Q: What is the target, and where is the site?

A: It is a GGDEF domain-containing protein from Gammaproteobacteria, possibly just one domain of it. The binder, a nanobody, is modelled against a site made of beta strands and neighbouring helices. All structures and changes in binding here come from computation, not measurement.

Q: The target sequence is: LFQFLERLLAEKAGKSPVAVLMLDLDRFKPINDQHGHPAGDAVLYAIAERLSACVSQDDTVARMGGDEFPLLLPSQGDREIALKRAIQVAELILGRLARPFPLEGREFFVTASIGVALS

The starting nanobody is: QVQLVESGGGLVQPGGSLRLSCAASGSIGSVLSRGWYRQAPGKQRELVAHITSDGSTNYADSVKGRFTISRDNAKNTVYLQMNSLKPEDTAVYYCNEITLTPLDDSGSFYYIKASWGQGTQVTVSS

In silico complex, binder last:
């Protein structure tokens, strides 16, 4: 996981700074255990949609390892600008995920943590 | 672990005022922001007000001009002054805190986390 981020950062070495965000969902496994994998998959698709709405056209949102979502945020500025944008995006994501996920007549509550790596 | 404790909720008549408080203890890292969210019965949790570490504020359109977020950094407390309350403001109000923790000495890795309180009920009814 950190090796993937380190490889991405190494590939960008000597270029404009880039931020990589790793969204890690808290307690996602209980959703699958209590409601089945189709419900868990539906929540993951809904999360991916909300994440895509939080980023721009130049950003990349991906899904890795079930409940992990890496985001790649290229920067047009220096490292300080890249960090500020990464924080703004992370705050927006955490705020948007605080809304419940209304799927199949139920509401699912998901919290997350975000790791940030800068080049 | 961080603990966020809301207080100041209650029953109030339309047009009235309430002041919510949220005291934080055990925070780790730098506080990026604190905010208030609310959830009315049968509705999604929504942002009410948000204050960043530099003092910048943001409000939901439905509360602008009526609600004011403020903070006391010495007490690790954020407040929500709610004036001109309407029945539509009835909800459970939750505070949150978003923190930033460096994971290395070179500034290459950080951890960002949201923490939430248990909520305080606000009821606006005649």
């Amino acid at each position: 996981l950190f090796q993937f981020l380190e490889r991405l950062l190494a590939e960008k070495a000597g270029k404009s700074p880039v931020a990589v965000l790793m969204l890690d969902l808290d307690r996602f496994k209980p959703i699958n255990d209590q409601h089945g994998h189709p419900a868990g998959d539906a929540v993951l698709y809904a999360i991916a949609e909300r994440l895509s709405a939080c980023v721009s056209q130049d950003d990349t949102v991906a899904r890795m390892g079930g409940d992990e979502f890496p985001l790649l945020l290229p920067s047009q500025g220096d490292r300080e600008i890249a960090l500020k944008r990464a924080i703004q995006v992370a705050e927006l994501i955490l705020g948007r995920l605080a809304r419940p996920f209304p799927l199949e007549g139920r509401e699912f509550f998901v919290t997350a943590s975000i790791g940030v790596a800068l080049s | 672990q961080v603990q966020l404790v809301e207080s100041g909720g209650g029953l109030v008549q339309p047009g009235g005022s309430l002041r919510l408080s949220c005291a934080a203890s055990g925070s780790i890292g730098s506080v990026l922001s604190r905010g208030w969210y609310r959830q009315a019965p049968g509705k999604q949790r929504e942002l009410v007000a948000h204050i960043t570490s530099d003092g910048s504020t943001n409000y939901a359109d439905s509360v602008k001009g009526r609600f004011t977020i403020s903070r006391d950094n010495a007490k690790n407390t954020v407040y929500l002054q709610m004036n001109s309350l309407k029945p539509e403001d009835t909800a459970v109000y939750y505070c949150n805190e978003i923190t930033l923790t460096p994971l290395d000495d070179s500034g290459s890795f950080y951890y960002i986390k949201a923490s939430w309180g248990q909520g305080t009920q606000v009821t606006v009814s005649s």

How do they meet?

A: Mostly through the binder's CDR3 loop, which pairs backbone to backbone with target Ile114, Val116 and Leu118. Numbering is sequential along each chain, not an antibody scheme. Each step mutates the template, the best binder so far.

Q: What happens with phenylalanine in place of both Ser108 and Tyr111?

A: Predicted affinity is about the same, so the template stays. Both positions lose a side-chain hydrogen bond, to target Arg79 and Ser113 respectively. Phe108 instead lies against target Arg79, Leu118 and Ser119, which may offset the losses.

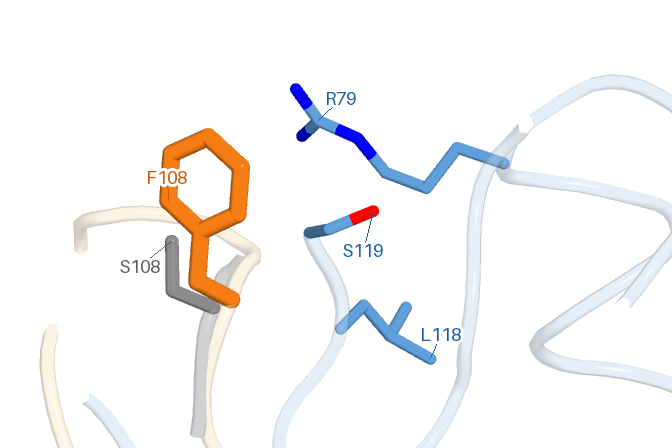
Phenylalanine in place of Ser108 near target Arg79, Leu118 and Ser119, with the old side chain gray, the new orange and target residues blue. Here and below, any dashes link polar atoms that lie close in one sampled model; only those that persist from model to model count as bonds in the text.

Q: And methionine in place of Leu32, with glycine in place of Tyr110?

A: Predicted affinity falls. In the template, Leu32 touches target Ile87, while Tyr110 rests on target Leu83 and pairs with the backbone of target Val116. The variant cannot be placed reliably, though glycine plausibly removes packing and loosens the strand.

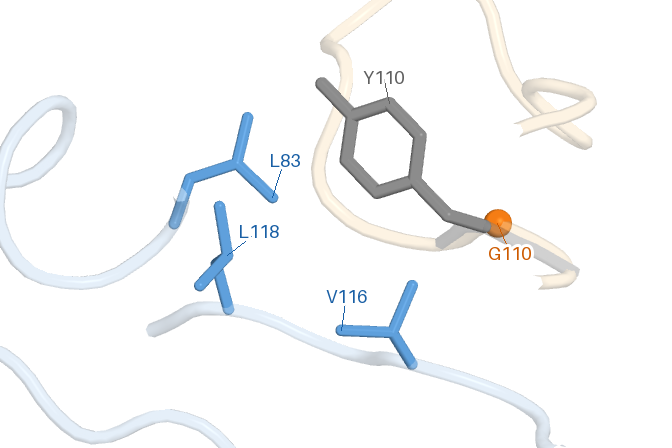
Glycine in place of Tyr110, with target Leu83, Val116 and Leu118.

Q: What about isoleucine in place of Leu32, valine in place of Phe109 and leucine in place of Tyr110?

A: This variant is predicted to bind more weakly, and its position is uncertain. The template's Phe109 spans target Phe2, Glu6 and Ala117. Two aromatic rings give way to smaller side chains, so hydrophobic character alone may not suffice.

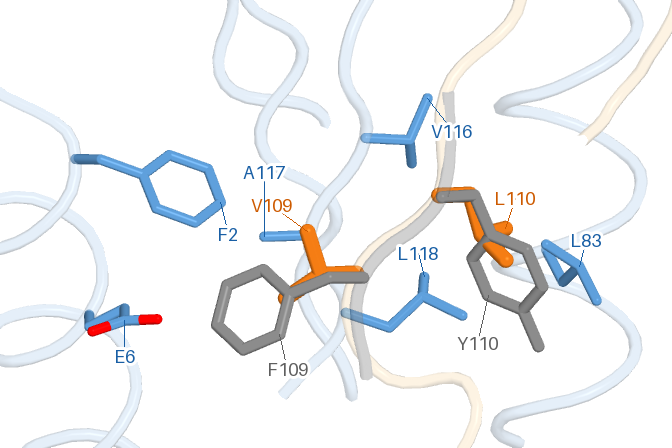
Valine in place of Phe109 and leucine in place of Tyr110, with target Phe2, Glu6 and Leu83.

Q: And aspartate in place of both Ser106 and Ser108, with proline in place of Ala114?

A: Predicted affinity rises, and this becomes the template. Asp108 turns a hydrogen bond with the target's positively charged Arg79 into a salt bridge, keeping its backbone pairing. Asp106 only grazes that arginine, as serine does, and Pro114 retains the contact with target Leu94. Binder Tyr111 also gains a hydrogen bond to target Asp24. The salt bridge is a plausible cause, but no mutation is isolated.

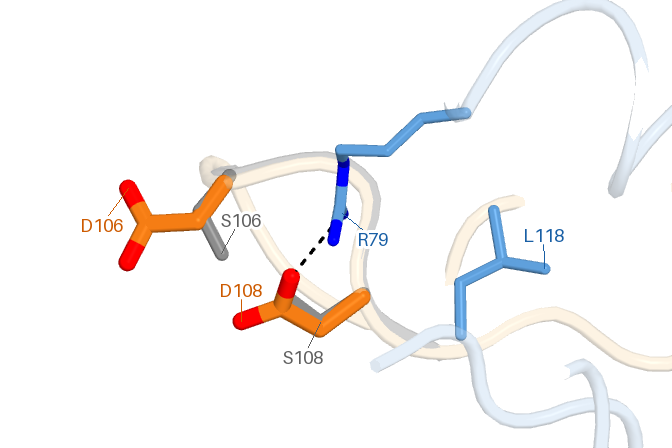
Aspartate in place of Ser106 and Ser108, with target Arg79 and Leu118.

Q: What comes of arginine in place of Tyr111 and alanine in place of Ile112?

A: The pair lowers predicted affinity. Arg111 still touches target Ser113 but lacks the bond to target Asp24. Ala112 keeps its backbone pairing yet loses isoleucine's hydrophobic contacts with target Ile87, Ala90 and Val116. A new contact between binder Tyr37 and target Ala98 apparently cannot compensate.

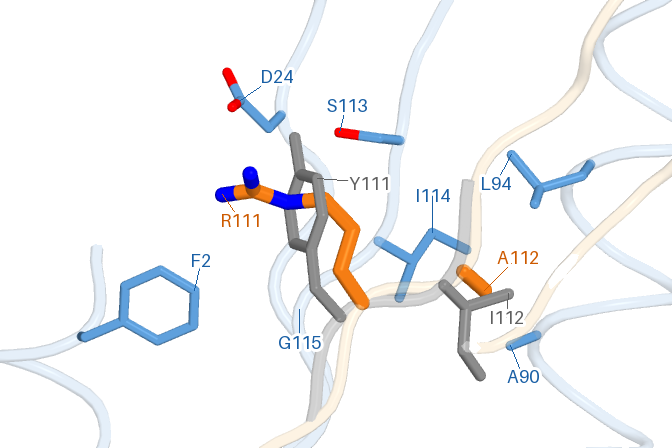
Arginine in place of Tyr111 and alanine in place of Ile112, with target Asp24, Ala90 and Ser113.

Q: And phenylalanine in place of Tyr110, with proline in place of Ile112?

A: Predicted affinity falls sharply, and no dependable arrangement emerges. Binder Ile112 pairs with the backbone of target Ile114. Proline has no amide hydrogen to donate and fits poorly within strands, so it may disrupt that pairing.

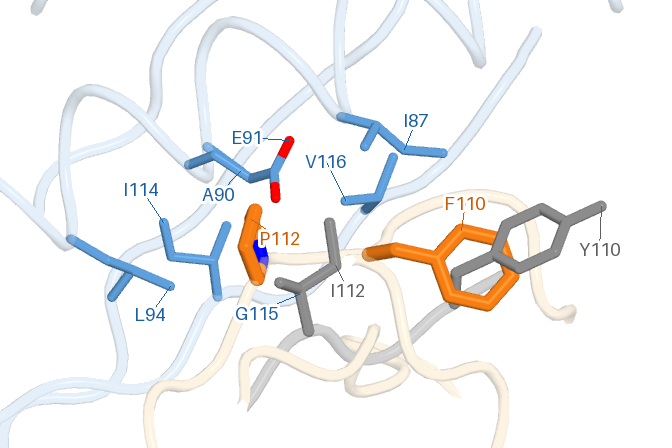
Proline in place of Ile112 and phenylalanine in place of Tyr110, overlaid on the template's pose near target Ile87, Ile114 and Val116.

Q: How about tyrosine in place of Leu100, asparagine in place of Tyr110 and threonine in place of Tyr111?

A: The result is predicted to bind far more weakly. Leu100 normally meets target Ile87, and the two tyrosines cover target Leu83, Ser113 and Ile114. The new contacts are uncertain, but small polar side chains probably cannot replace those rings.

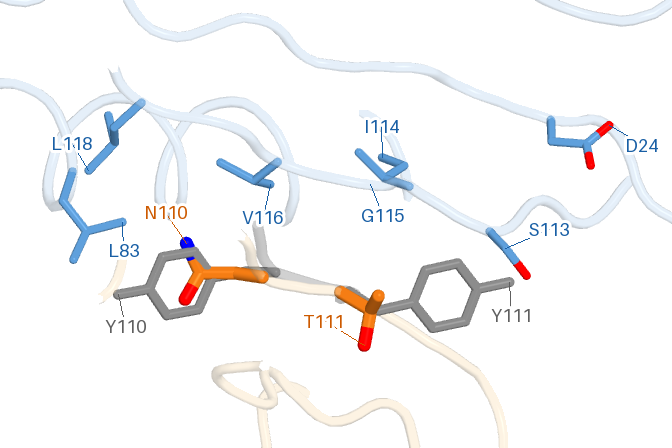
Asparagine in place of Tyr110 and threonine in place of Tyr111, with target Asp24, Leu83 and Ser113.

Q: What about serine in place of Thr52 and lysine in place of Asn58?

A: This design is predicted to bind more tightly and becomes the template. Neither CDR2 position makes a lasting target contact, before or after. Binder Leu32 picks up a contact with target Glu91, but the contacts do not really explain the gain.

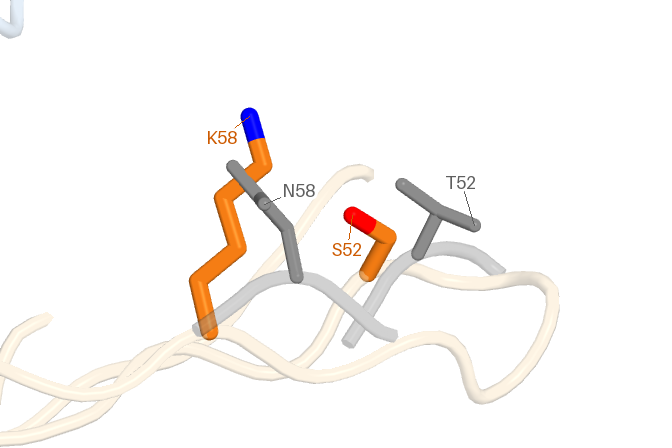
Serine in place of Thr52 and lysine in place of Asn58, with no target residue near enough to draw.

Q: And isoleucine in place of both Leu103 and Phe109?

A: Predicted affinity falls. Position 103 touches target Phe2 either way, whereas Ile109 keeps only target Glu6, losing target Phe2 and Ala117. The shorter, branched side chain seems unable to bridge helix and strand as the ring does.

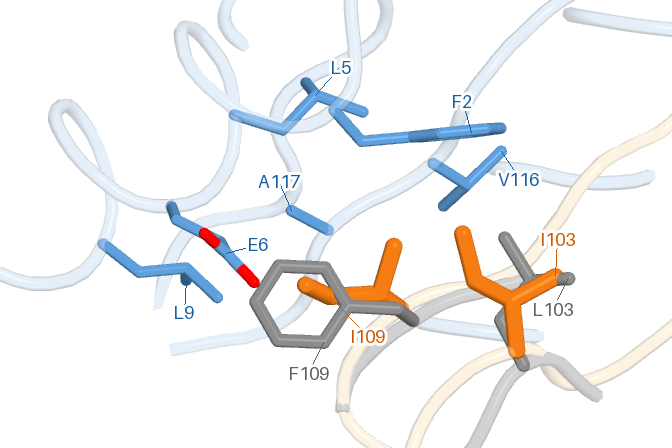
Isoleucine in place of Leu103 and Phe109, with target Phe2, Glu6 and Ala117.

Q: What follows from methionine in place of Phe109 and arginine in place of Pro114?

A: Weaker binding is predicted. Met109 reaches target Phe2, Leu5 and Ala117 but leaves target Glu6. Where proline sits against target Leu94, arginine merely brushes it. Binder Tyr111 also shifts its hydrogen bond from target Asp24 to target Ser113 and loses contact with target Ile114. Either mutation could be responsible.

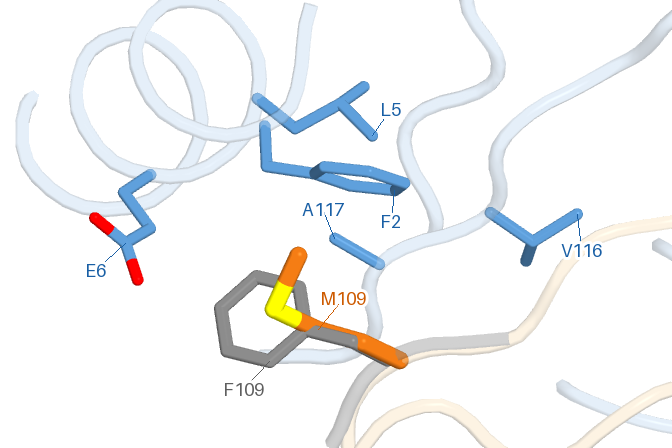
Methionine in place of Phe109, with target Phe2, Leu5, Glu6 and Ala117.

Q: And leucine in place of Phe109, with asparagine in place of Tyr110?

A: Predicted affinity falls steeply. Leu109 retains only target Ala117, and Asn110 keeps its backbone bond but loses target Leu83. This suggests that strand pairing needs support from side chains reaching the helices.

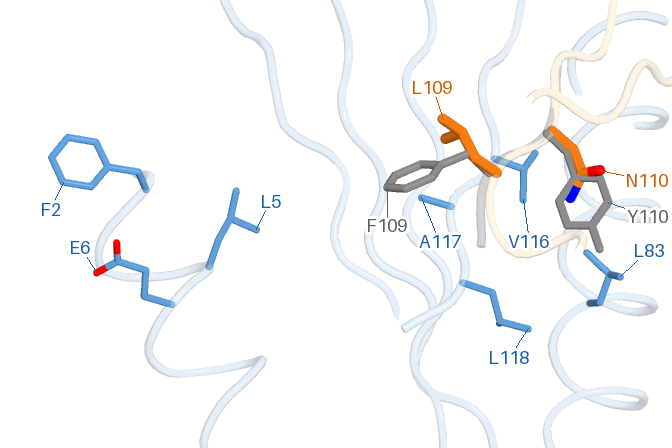
Leucine in place of Phe109 and asparagine in place of Tyr110, with target Phe2, Leu83 and Ala117.

Q: How does arginine in place of Leu100 fare, with phenylalanine in place of Tyr111?

A: The variant is predicted to bind more weakly. Arg100 still meets target Ile87, and Phe111 keeps the ring's packing but has no hydroxyl for target Asp24. Binder Leu32 also loses target Glu91. Phe111 appears in the neutral first step too, where the template lacks that aspartate bond, so the cost here may come from the lost bond, the arginine or both.

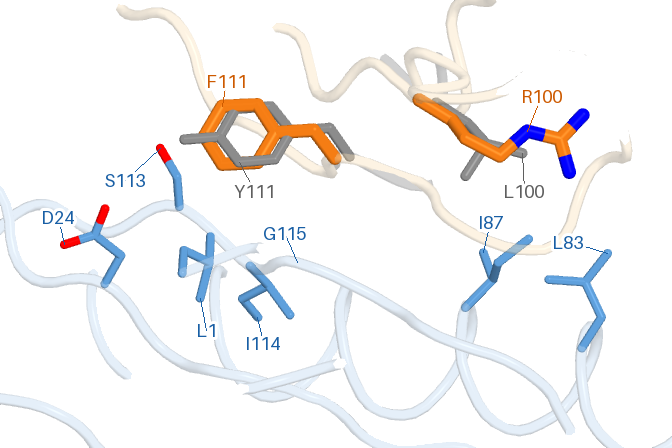
Phenylalanine in place of Tyr111 and arginine in place of Leu100, with target Asp24, Ile87 and Ser113.

Q: What about valine in place of Ile98 and threonine in place of Ile112?

A: There is a large fall in predicted affinity, with no trustworthy placement. In the template, Ile98 lies on target Leu94, and Ile112 on target Ile87, Ala90 and Val116. Shrinking both and adding a hydroxyl probably suits this hydrophobic patch poorly.

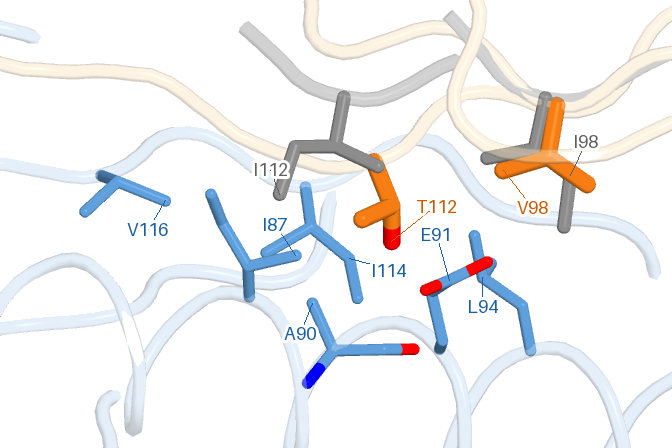
Valine in place of Ile98 and threonine in place of Ile112, overlaid on the template's pose near target Ile87, Ala90 and Leu94.

Q: And valine in place of Pro102, with arginine in place of Lys113?

A: Predicted affinity rises, making this the template. Position 102 has no persistent target contact in either form, and Arg113, like lysine, only skims target Ser113. Binder Ile112 even loses its contact with target Val116, so the contacts leave the improvement unexplained.

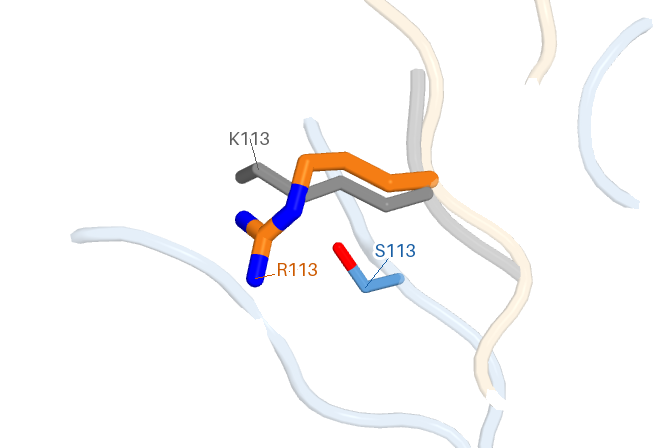
Arginine in place of Lys113, with target Ser113.

Q: What happens with lysine in place of Leu103 and asparagine in place of Ile112?

A: Much weaker binding is predicted, and the complex cannot be modelled with confidence. Leu103 hardly reaches target Phe2, so the likelier cause is putting polar asparagine where isoleucine meets target Ile87 and Ala90.

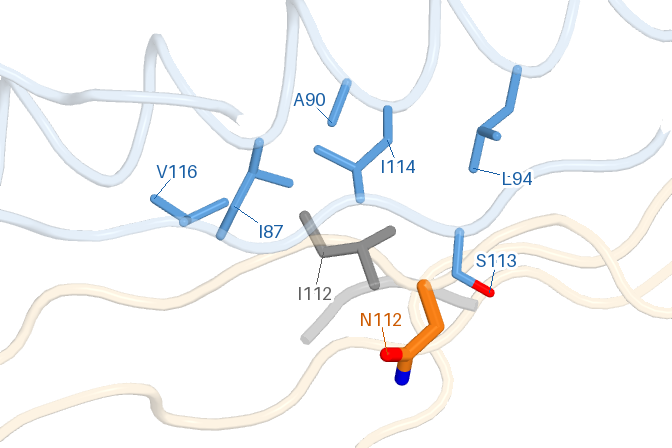
Asparagine in place of Ile112, overlaid on the template's pose near target Ile87, Ala90 and Ile114.

Q: Which design is best overall?

A: The one carrying Ser52, Lys58, Val102, Asp106, Asp108, Arg113 and Pro114. It is predicted to bind far more tightly than the start, with a confidently modelled interface. Its sequence is: QVQLVESGGGLVQPGGSLRLSCAASGSIGSVLSRGWYRQAPGKQRELVAHISSDGSTKYADSVKGRFTISRDNAKNTVYLQMNSLKPEDTAVYYCNEITLTVLDDDGDFYYIRPSWGQGTQVTVSS

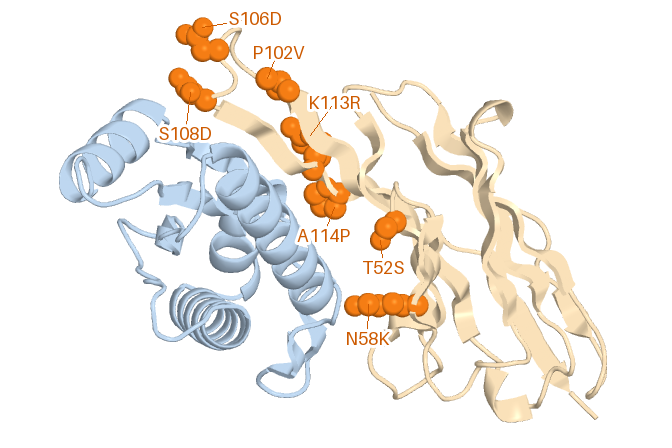
The final complex, target pale blue and binder pale orange, with side chains that differ from the start as orange spheres.

Q: What does this target want from a binder?

A: The predictions favor a CDR3 that pairs with the target's strand through binder positions 108, 110 and 112. Along it, they favor aspartate at 108 facing target Arg79, phenylalanine at 109 reaching target Phe2 and Ala117, tyrosine at 110 on target Leu83, tyrosine at 111 bonding to target Asp24, and isoleucine at 112 against target Ile87 and Ala90. Nonpolar binder residues Leu32, Ile98, Leu100, Pro114 and Trp116 cover the adjacent helix, where binder Ser33 bonds to target Glu91.

They disfavor losing the rings at binder positions 109 to 111, and putting a small residue, a polar one or proline at 112. Because every step combines mutations, these preferences for single positions remain inferences.